Interviewer: The target is the toxin of the bacterial RelE-RelB toxin-antitoxin system from the Qin prophage: MTYKLSFHPKALEEWNNLDNRIKKRFKKKLAERLDNPHVPKSKLHGDLSHCYKIKLLKDGYRLVYQVNENSVTVMVVAVGQRDKSKAYEAAIKRLK

The starting binder is a nanobody, numbered sequentially rather than by an antibody scheme: EVQLVESGGGLVQAGGSLRLSCVASGIDSRYFTMAWYRQPPGNERDWVATILVDGTYYADSVKGRFTVSRDNAKNTLYLQMNSLEPEDTATYYCWDNWHEIWGQGTLVTVSS

Predicted complex (target, then binder):
Amino acid sequence: MTYKLSFHPKALEEWNNLDNRIKKRFKKKLAERLDNPHVPKSKLHGDLSHCYKIKLLKDGYRLVYQVNENSVTVMVVAVGQRDKSKAYEAAIKRLK
Amino acid sequence: EVQLVESGGGLVQAGGSLRLSCVASGIDSRYFTMAWYRQPPGNERDWVATILVDGTYYADSVKGRFTVSRDNAKNTLYLQMNSLEPEDTATYYCWDNWHEIWGQGTLVTVSS
């Protein structure tokens, strides 16, 4: 892994509450992002313009992460089931 | 193979102090979120403290008394426990969040 992996405290709680099957799917995608976190197609905009998303389309889950180049760290900001904008709203609130 | 080995547990009187160690092998613990949990006799495993890459967090019941730290040179995490109370009696476990690996645990007994 090139980047260190960190969590916002509330995102860590959400991560720990994920079903093991979902967590395993996210781990595979996160491992790829920790080698190369700047994925243009996954980049978010507006209040989350420094963030990226990972979607588990068939499972209906979404994860938001922020990249800090100074500390070479990917921080998971929110993770949860796809419910319109709840994960994005949570991420916006947590990054203020 | 990732392994976590706790040590430093024992019998201590109320008000005393104890430092637990968790030696990691097979990983560079700097890259991952690590935590301490404890299991009081006959109870569920409770969260105690988390050490992230960029911060530390504590359960309300231990704030101000317990401190987590990391020695990167030794690939070791510490739990410094001060002002111990009988309610702190438990087996203490080190946890690697990414690999989902527990240590074997170290017993802490706080006598009144």

Where do they meet?

Designer: The site spans the target's strand residues K4 to F7, nearby T73, and helical residues including P9, L12, K23, K27 and L34. All three binder loops, CDR1 to CDR3, reach it. Every structure and outcome here comes from computation, not measurement.

Interviewer: What happens with L52R/D54N/E100R in the binder?

Designer: Computed binding goes down sharply. In the baseline, binder L52 rests against target F7, D54 hydrogen-bonds to target S6, and E100 forms salt bridges with target K23 and K27. The candidate cannot be placed reliably. An arginine facing those lysines may be repelled, but no single replacement can be blamed.

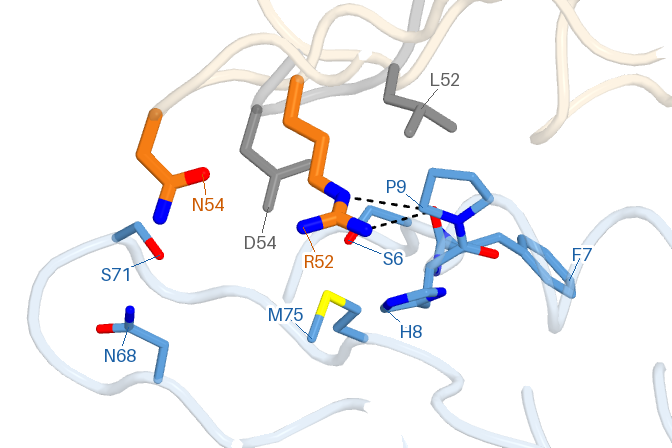
L52R and D54N near target S6, F7 and P9, with old side chains gray, new ones orange and target residues blue. These views use one predicted model apiece and draw its polar contacts as dashes; some don't hold up in repeat predictions, and the text doesn't count them.

Interviewer: And V53H, in CDR2?

Designer: It scores far below the baseline. The valine lies against target K4 and S6, whereas histidine leaves the binding arrangement uncertain. Its ring may be too bulky beside this strand.

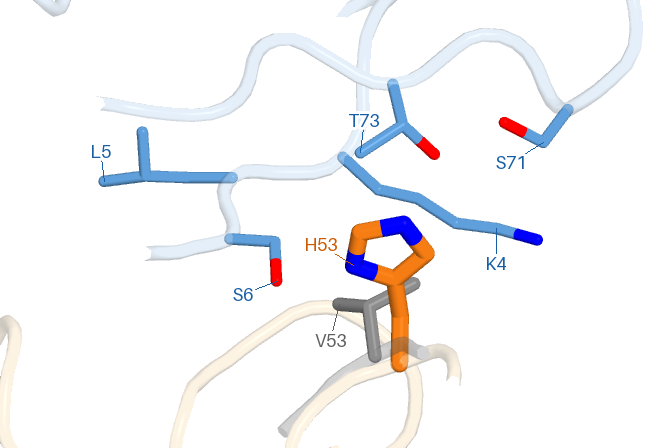
V53H laid onto the earlier design's pose, near target K4, S6 and T73.

Interviewer: What about S29P/R30K/V53A?

Designer: That is a large predicted gain, and it becomes the baseline. In CDR1, position 29 has no lasting target contact before or after. Where R30 only grazed target K4, K30 lies against target T2 and L34 and takes over from binder Y31 a backbone-to-backbone hydrogen bond with target L5. Y31 shifts from target K4 to L5 and L34, and binder F32 leaves target M1. In CDR2, A53 trades valine's packing for a backbone hydrogen bond to target S6. CDR1 seems to settle into a better alignment along the strand, though the credit cannot be divided.

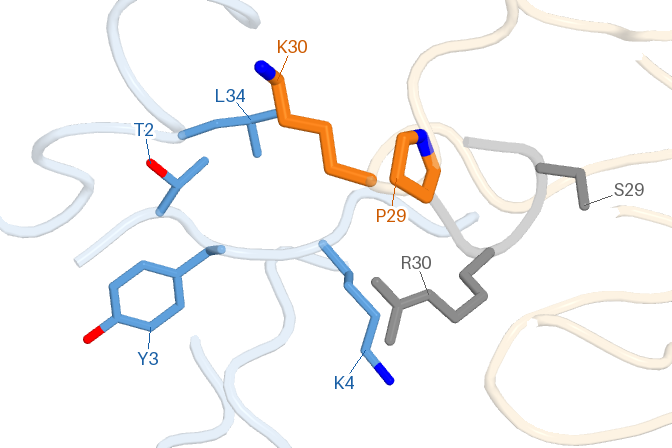
R30K and S29P near target T2, K4 and L34, with the old binder laid onto the new pose.

Interviewer: How does E100G, in CDR3, fare?

Designer: Predicted binding is weaker. Glycine has no side chain to pair with target K23 and K27, so both salt bridges go. A hydrogen bond from binder D54 to target S6 returns, apparently without compensating.

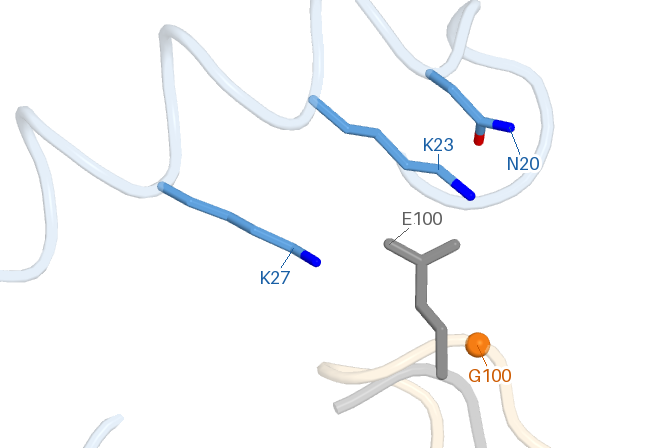
E100G beside target N20, K23 and K27.

Interviewer: And E100D?

Designer: This is also a predicted loss. Aspartate keeps the negative charge but holds neither target lysine steadily. It is one carbon shorter than glutamate, which suggests that reach matters as well as charge.

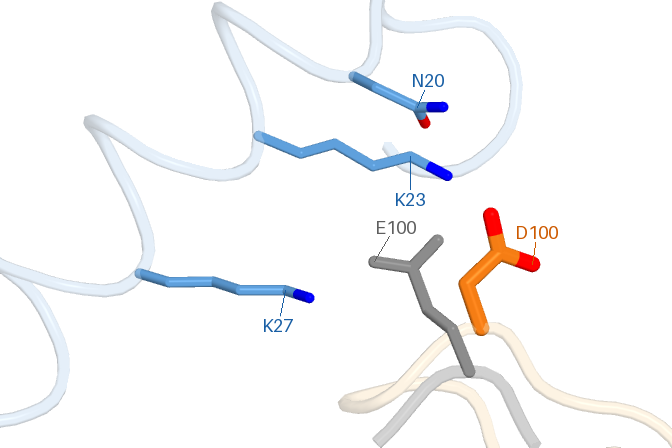
E100D with target N20, K23 and K27.

Interviewer: What does E100I do?

Designer: It is predicted to be strongly deleterious. The salt bridges give way to a glancing contact with target K27. A branched hydrocarbon probably makes a poor neighbor for two charged lysine tips.

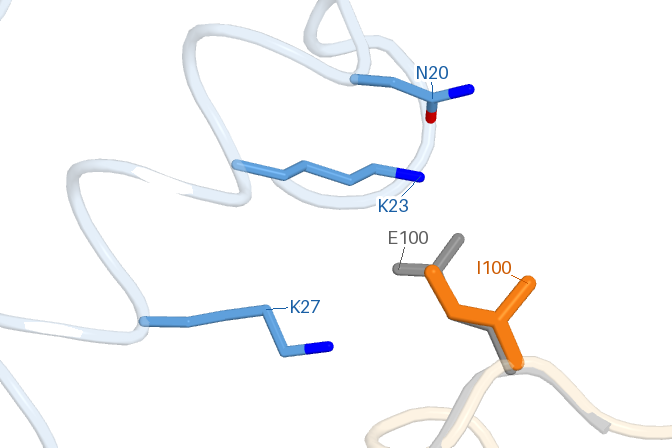
E100I near target N20, K23 and K27.

Interviewer: How about D54S/Y57H/E100R?

Designer: The candidate scores far below the baseline. Previously, binder D54 brushed target S6 and F7, Y57 leaned on target P9, and E100 paired with the lysines. Now no dependable complex emerges. Charge reversal is again a suspect, but it is not isolated.

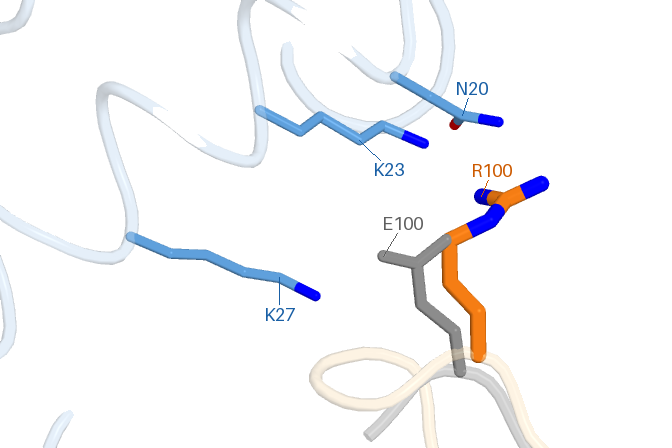
E100R alongside target N20, K23 and K27.

Interviewer: And W98Y, in CDR3?

Designer: Computed binding drops steeply. The tryptophan nestles against target L5, K27 and L30. Tyrosine keeps the L5 and K27 contacts and adds a hydrogen bond to the K27 backbone, while binder N97 regains one to target N16. But contact with target L30 is lost, suggesting that the larger ring's nonpolar coverage is worth more than the extra bonds.

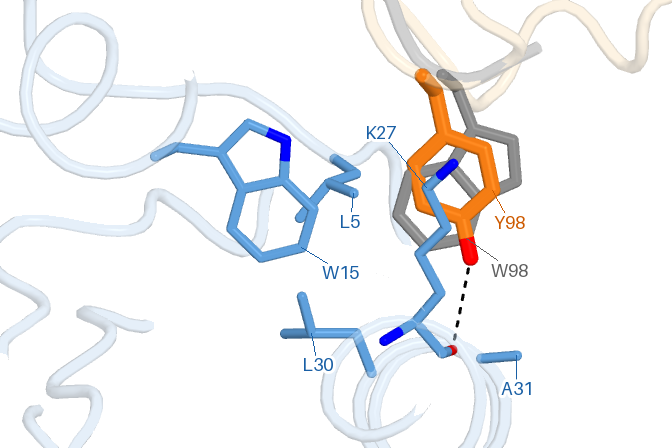
W98Y among target L5, W15, K27 and L30.

Interviewer: What comes of D54F/Y57G/E100D?

Designer: A large predicted loss. The replacements put a bulky ring near target S6, remove the ring on target P9, and shorten the acid facing the lysines, leaving no trustworthy placement. E100D is unfavorable alone, but the others' share is unknown.

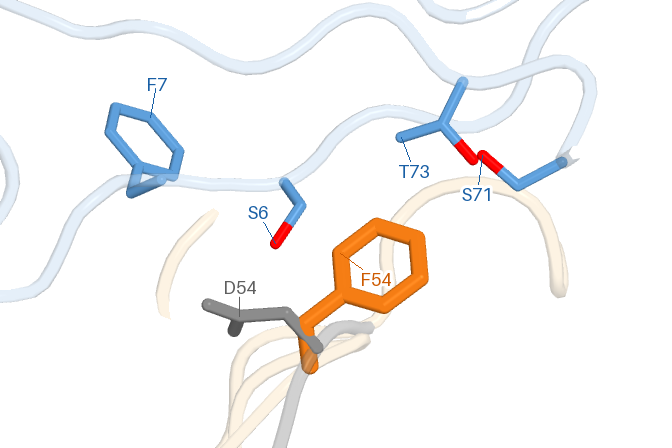
D54F near target S6, F7 and T73.

Interviewer: What about K30G?

Designer: Predicted binding weakens. Glycine preserves the backbone bond to target L5 but loses lysine's contacts with target T2 and L34. Binder F32 gains contact with target K4, and N97 with target N16, yet the long side chain seems more valuable, whether for packing or for steadying the loop.

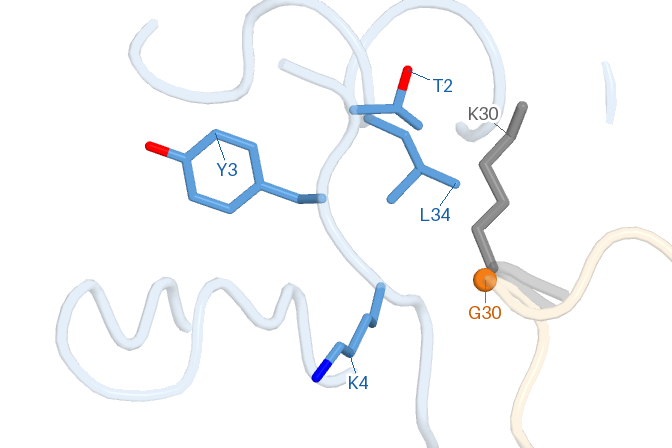
K30G beside target T2, K4 and L34.

Interviewer: And A53N?

Designer: Computed binding goes up, and this candidate becomes the baseline. Alanine offered a backbone hydrogen bond to target S6, whereas asparagine lies against target K4 and bonds to the backbone of target L5. Binder D54 and N97 regain their bonds to target S6 and N16, although E100 loses its bridge to target K27. A compact amide plausibly suits the strand's exposed polar groups.

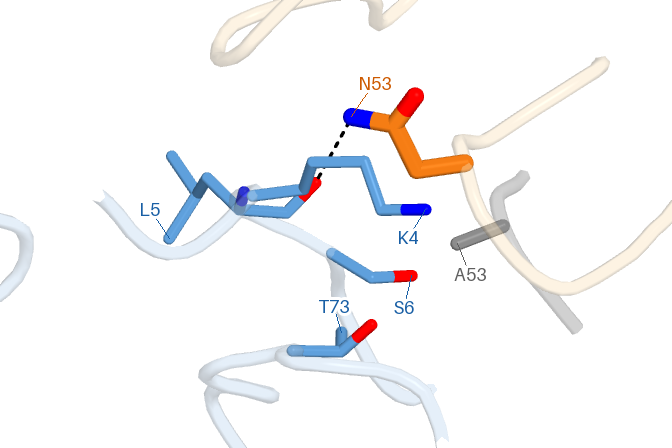
A53N with target K4, L5, S6 and T73.

Interviewer: How does Y31R, in CDR1, fare?

Designer: Predicted binding is much weaker. Tyrosine covers target L5 and L34, while arginine touches target A31 and L34 and leaves L5. The leucines likely prefer an aromatic ring to a charged group, and the restored bridge from binder E100 to target K27 does not make up the difference.

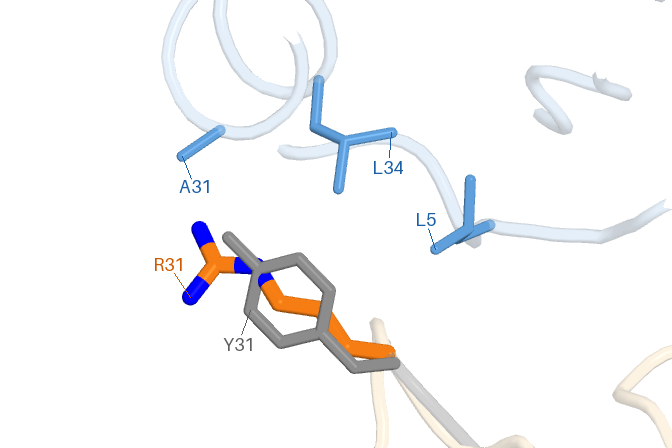
Y31R among target L5, A31 and L34.

Interviewer: What does D54T do?

Designer: It is predicted to be neutral, so D54 stays. Threonine keeps the hydrogen bond to target S6 and adds packing against target S6 and T73. The negative charge seems dispensable, and added contact need not bring a gain.

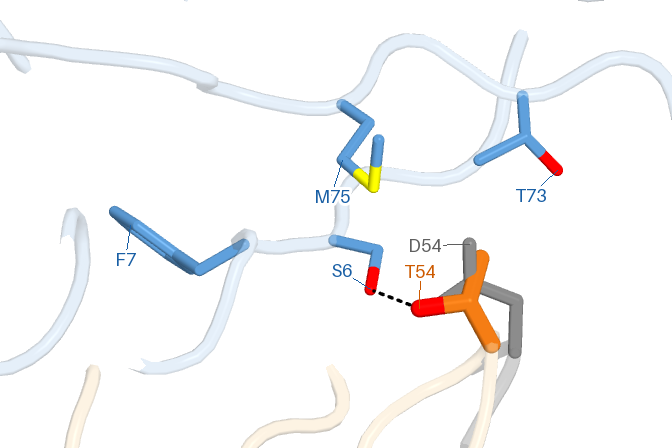
D54T near target S6, F7 and T73.

Interviewer: And T33L, in CDR1?

Designer: It scores far below the baseline. Threonine sits against target L12, and with leucine the binder finds no convincing position. Although leucine is more hydrophobic, the space may admit only a small side chain.

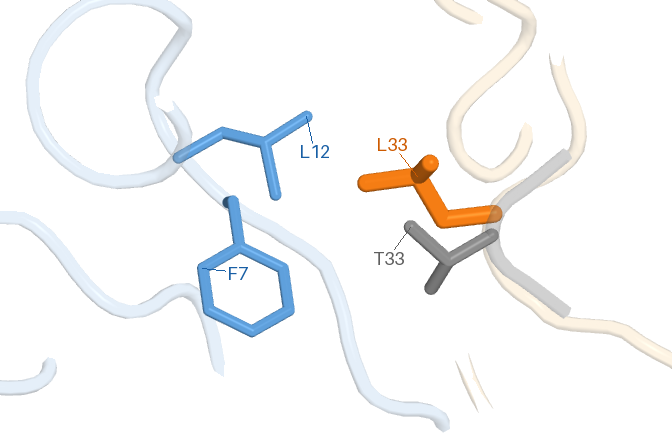
T33L laid onto the earlier design's pose, beside target F7 and L12.

Interviewer: What about Y57W, in CDR2?

Designer: That brings a large predicted loss. Tyrosine rests on target P9, a common pairing of aromatic ring and proline. Tryptophan gives no reliable arrangement to inspect, so a poor fit of its larger ring is only an inference.

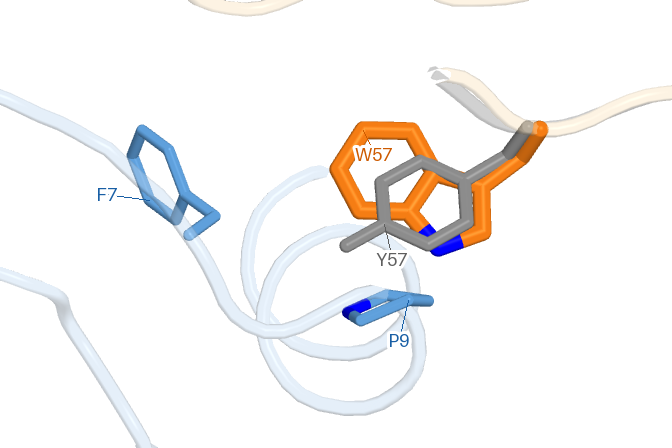
Y57W laid onto the earlier design's pose, near target F7 and P9.

Interviewer: How about Y31K/D54L/N97G?

Designer: Computed binding falls a long way. The binder gives up the ring on target L5 and L34 and the side chains that hydrogen-bond to target S6 and N16, and its placement becomes uncertain. Y31K echoes Y31R, but any of the three could contribute.

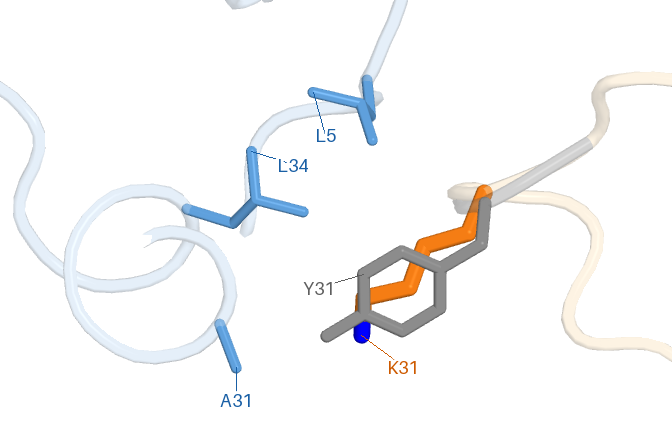
Y31K laid onto the earlier design's pose, with target L5, A31 and L34.

Interviewer: And F32P, in CDR1?

Designer: It scores above the baseline and is carried forward. Phenylalanine only skimmed target L5, whereas proline sits against target K4. Binder N53 switches its hydrogen bond from target L5 to T73, and E100 recovers its bridge to target K27. Proline's restricted backbone may hold the loop in a suitable shape.

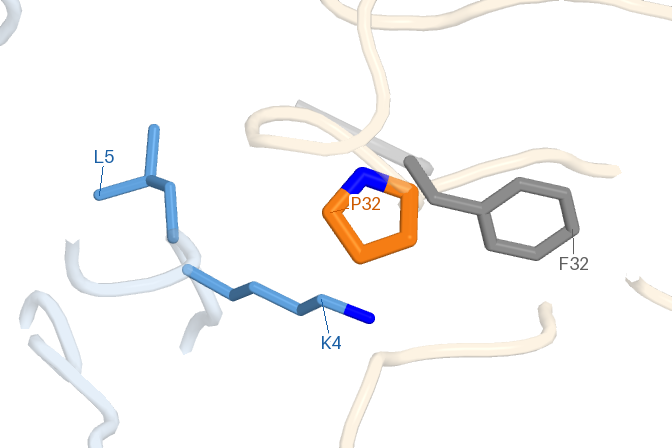
F32P beside target K4 and L5.

Interviewer: What happens with P32S?

Designer: It is predicted to be deleterious. Serine loses proline's contact with target K4, and binder N53 also stops resting against that lysine. This suggests that proline offers shape or rigidity beyond simply being smaller than phenylalanine.

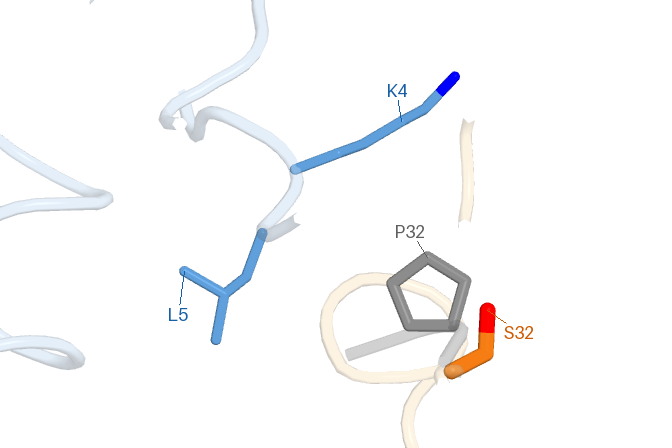
P32S near target K4 and L5.

Interviewer: And D54R?

Designer: Predicted binding is about unchanged, and the baseline stays. The hydrogen bond to target S6 gives way to a faint contact with target S71. Since even charge reversal is tolerated, this side chain probably contributes little.

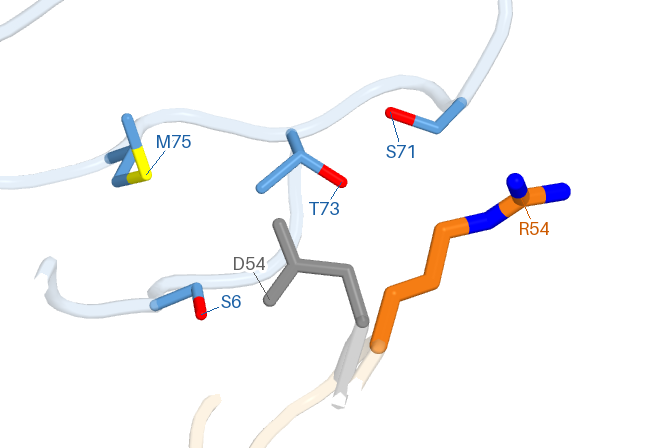
D54R with target S6, S71 and T73.

Interviewer: Which design is best overall?

Designer: The one carrying S29P/R30K/F32P/V53N, which has a confidently modelled interface and much stronger predicted binding than the start: EVQLVESGGGLVQAGGSLRLSCVASGIDPKYPTMAWYRQPPGNERDWVATILNDGTYYADSVKGRFTVSRDNAKNTLYLQMNSLEPEDTATYYCWDNWHEIWGQGTLVTVSS

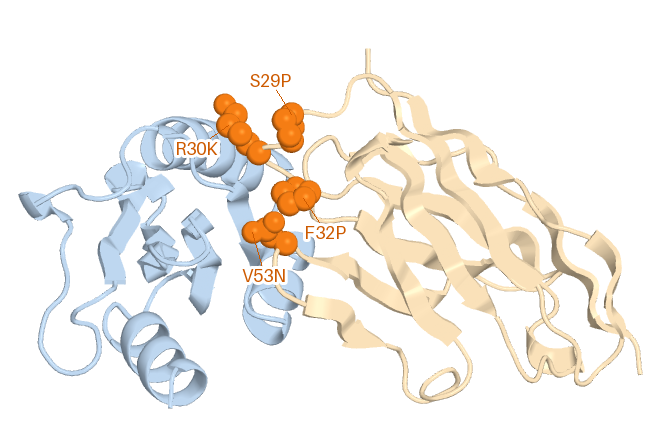
The whole final complex, with the target pale blue, the binder pale orange and side chains that differ from the start as orange spheres.

Interviewer: So what does this target want from a binder?

Designer: The predictions favor a CDR1 that pairs with the target's strand. Binder K30 bonds backbone to backbone with target L5 and reaches T2 and L34, aromatic Y31 covers target L5 and L34, and rigid P32 meets target K4. Beside them, a compact amide at binder position 53 engages target K4 and T73.

In CDR3, they favor a large ring, W98, against target L5, W15, K27 and L30, and an acid with glutamate's reach, E100, for target K23 and K27. They also favor keeping small T33 against target L12 and Y57 against target P9. Binder L52 and N97 meet target F7 and N16, but neither is replaced alone, so their importance is uncertain. Binder position 54 accepts aspartate, threonine or arginine.

In the binder, the predictions argue against extra bulk at 33 or 57, histidine at 53, arginine at 31, glycine at 30, serine at 32, a smaller ring at 98, and shortening or removing the acid at 100.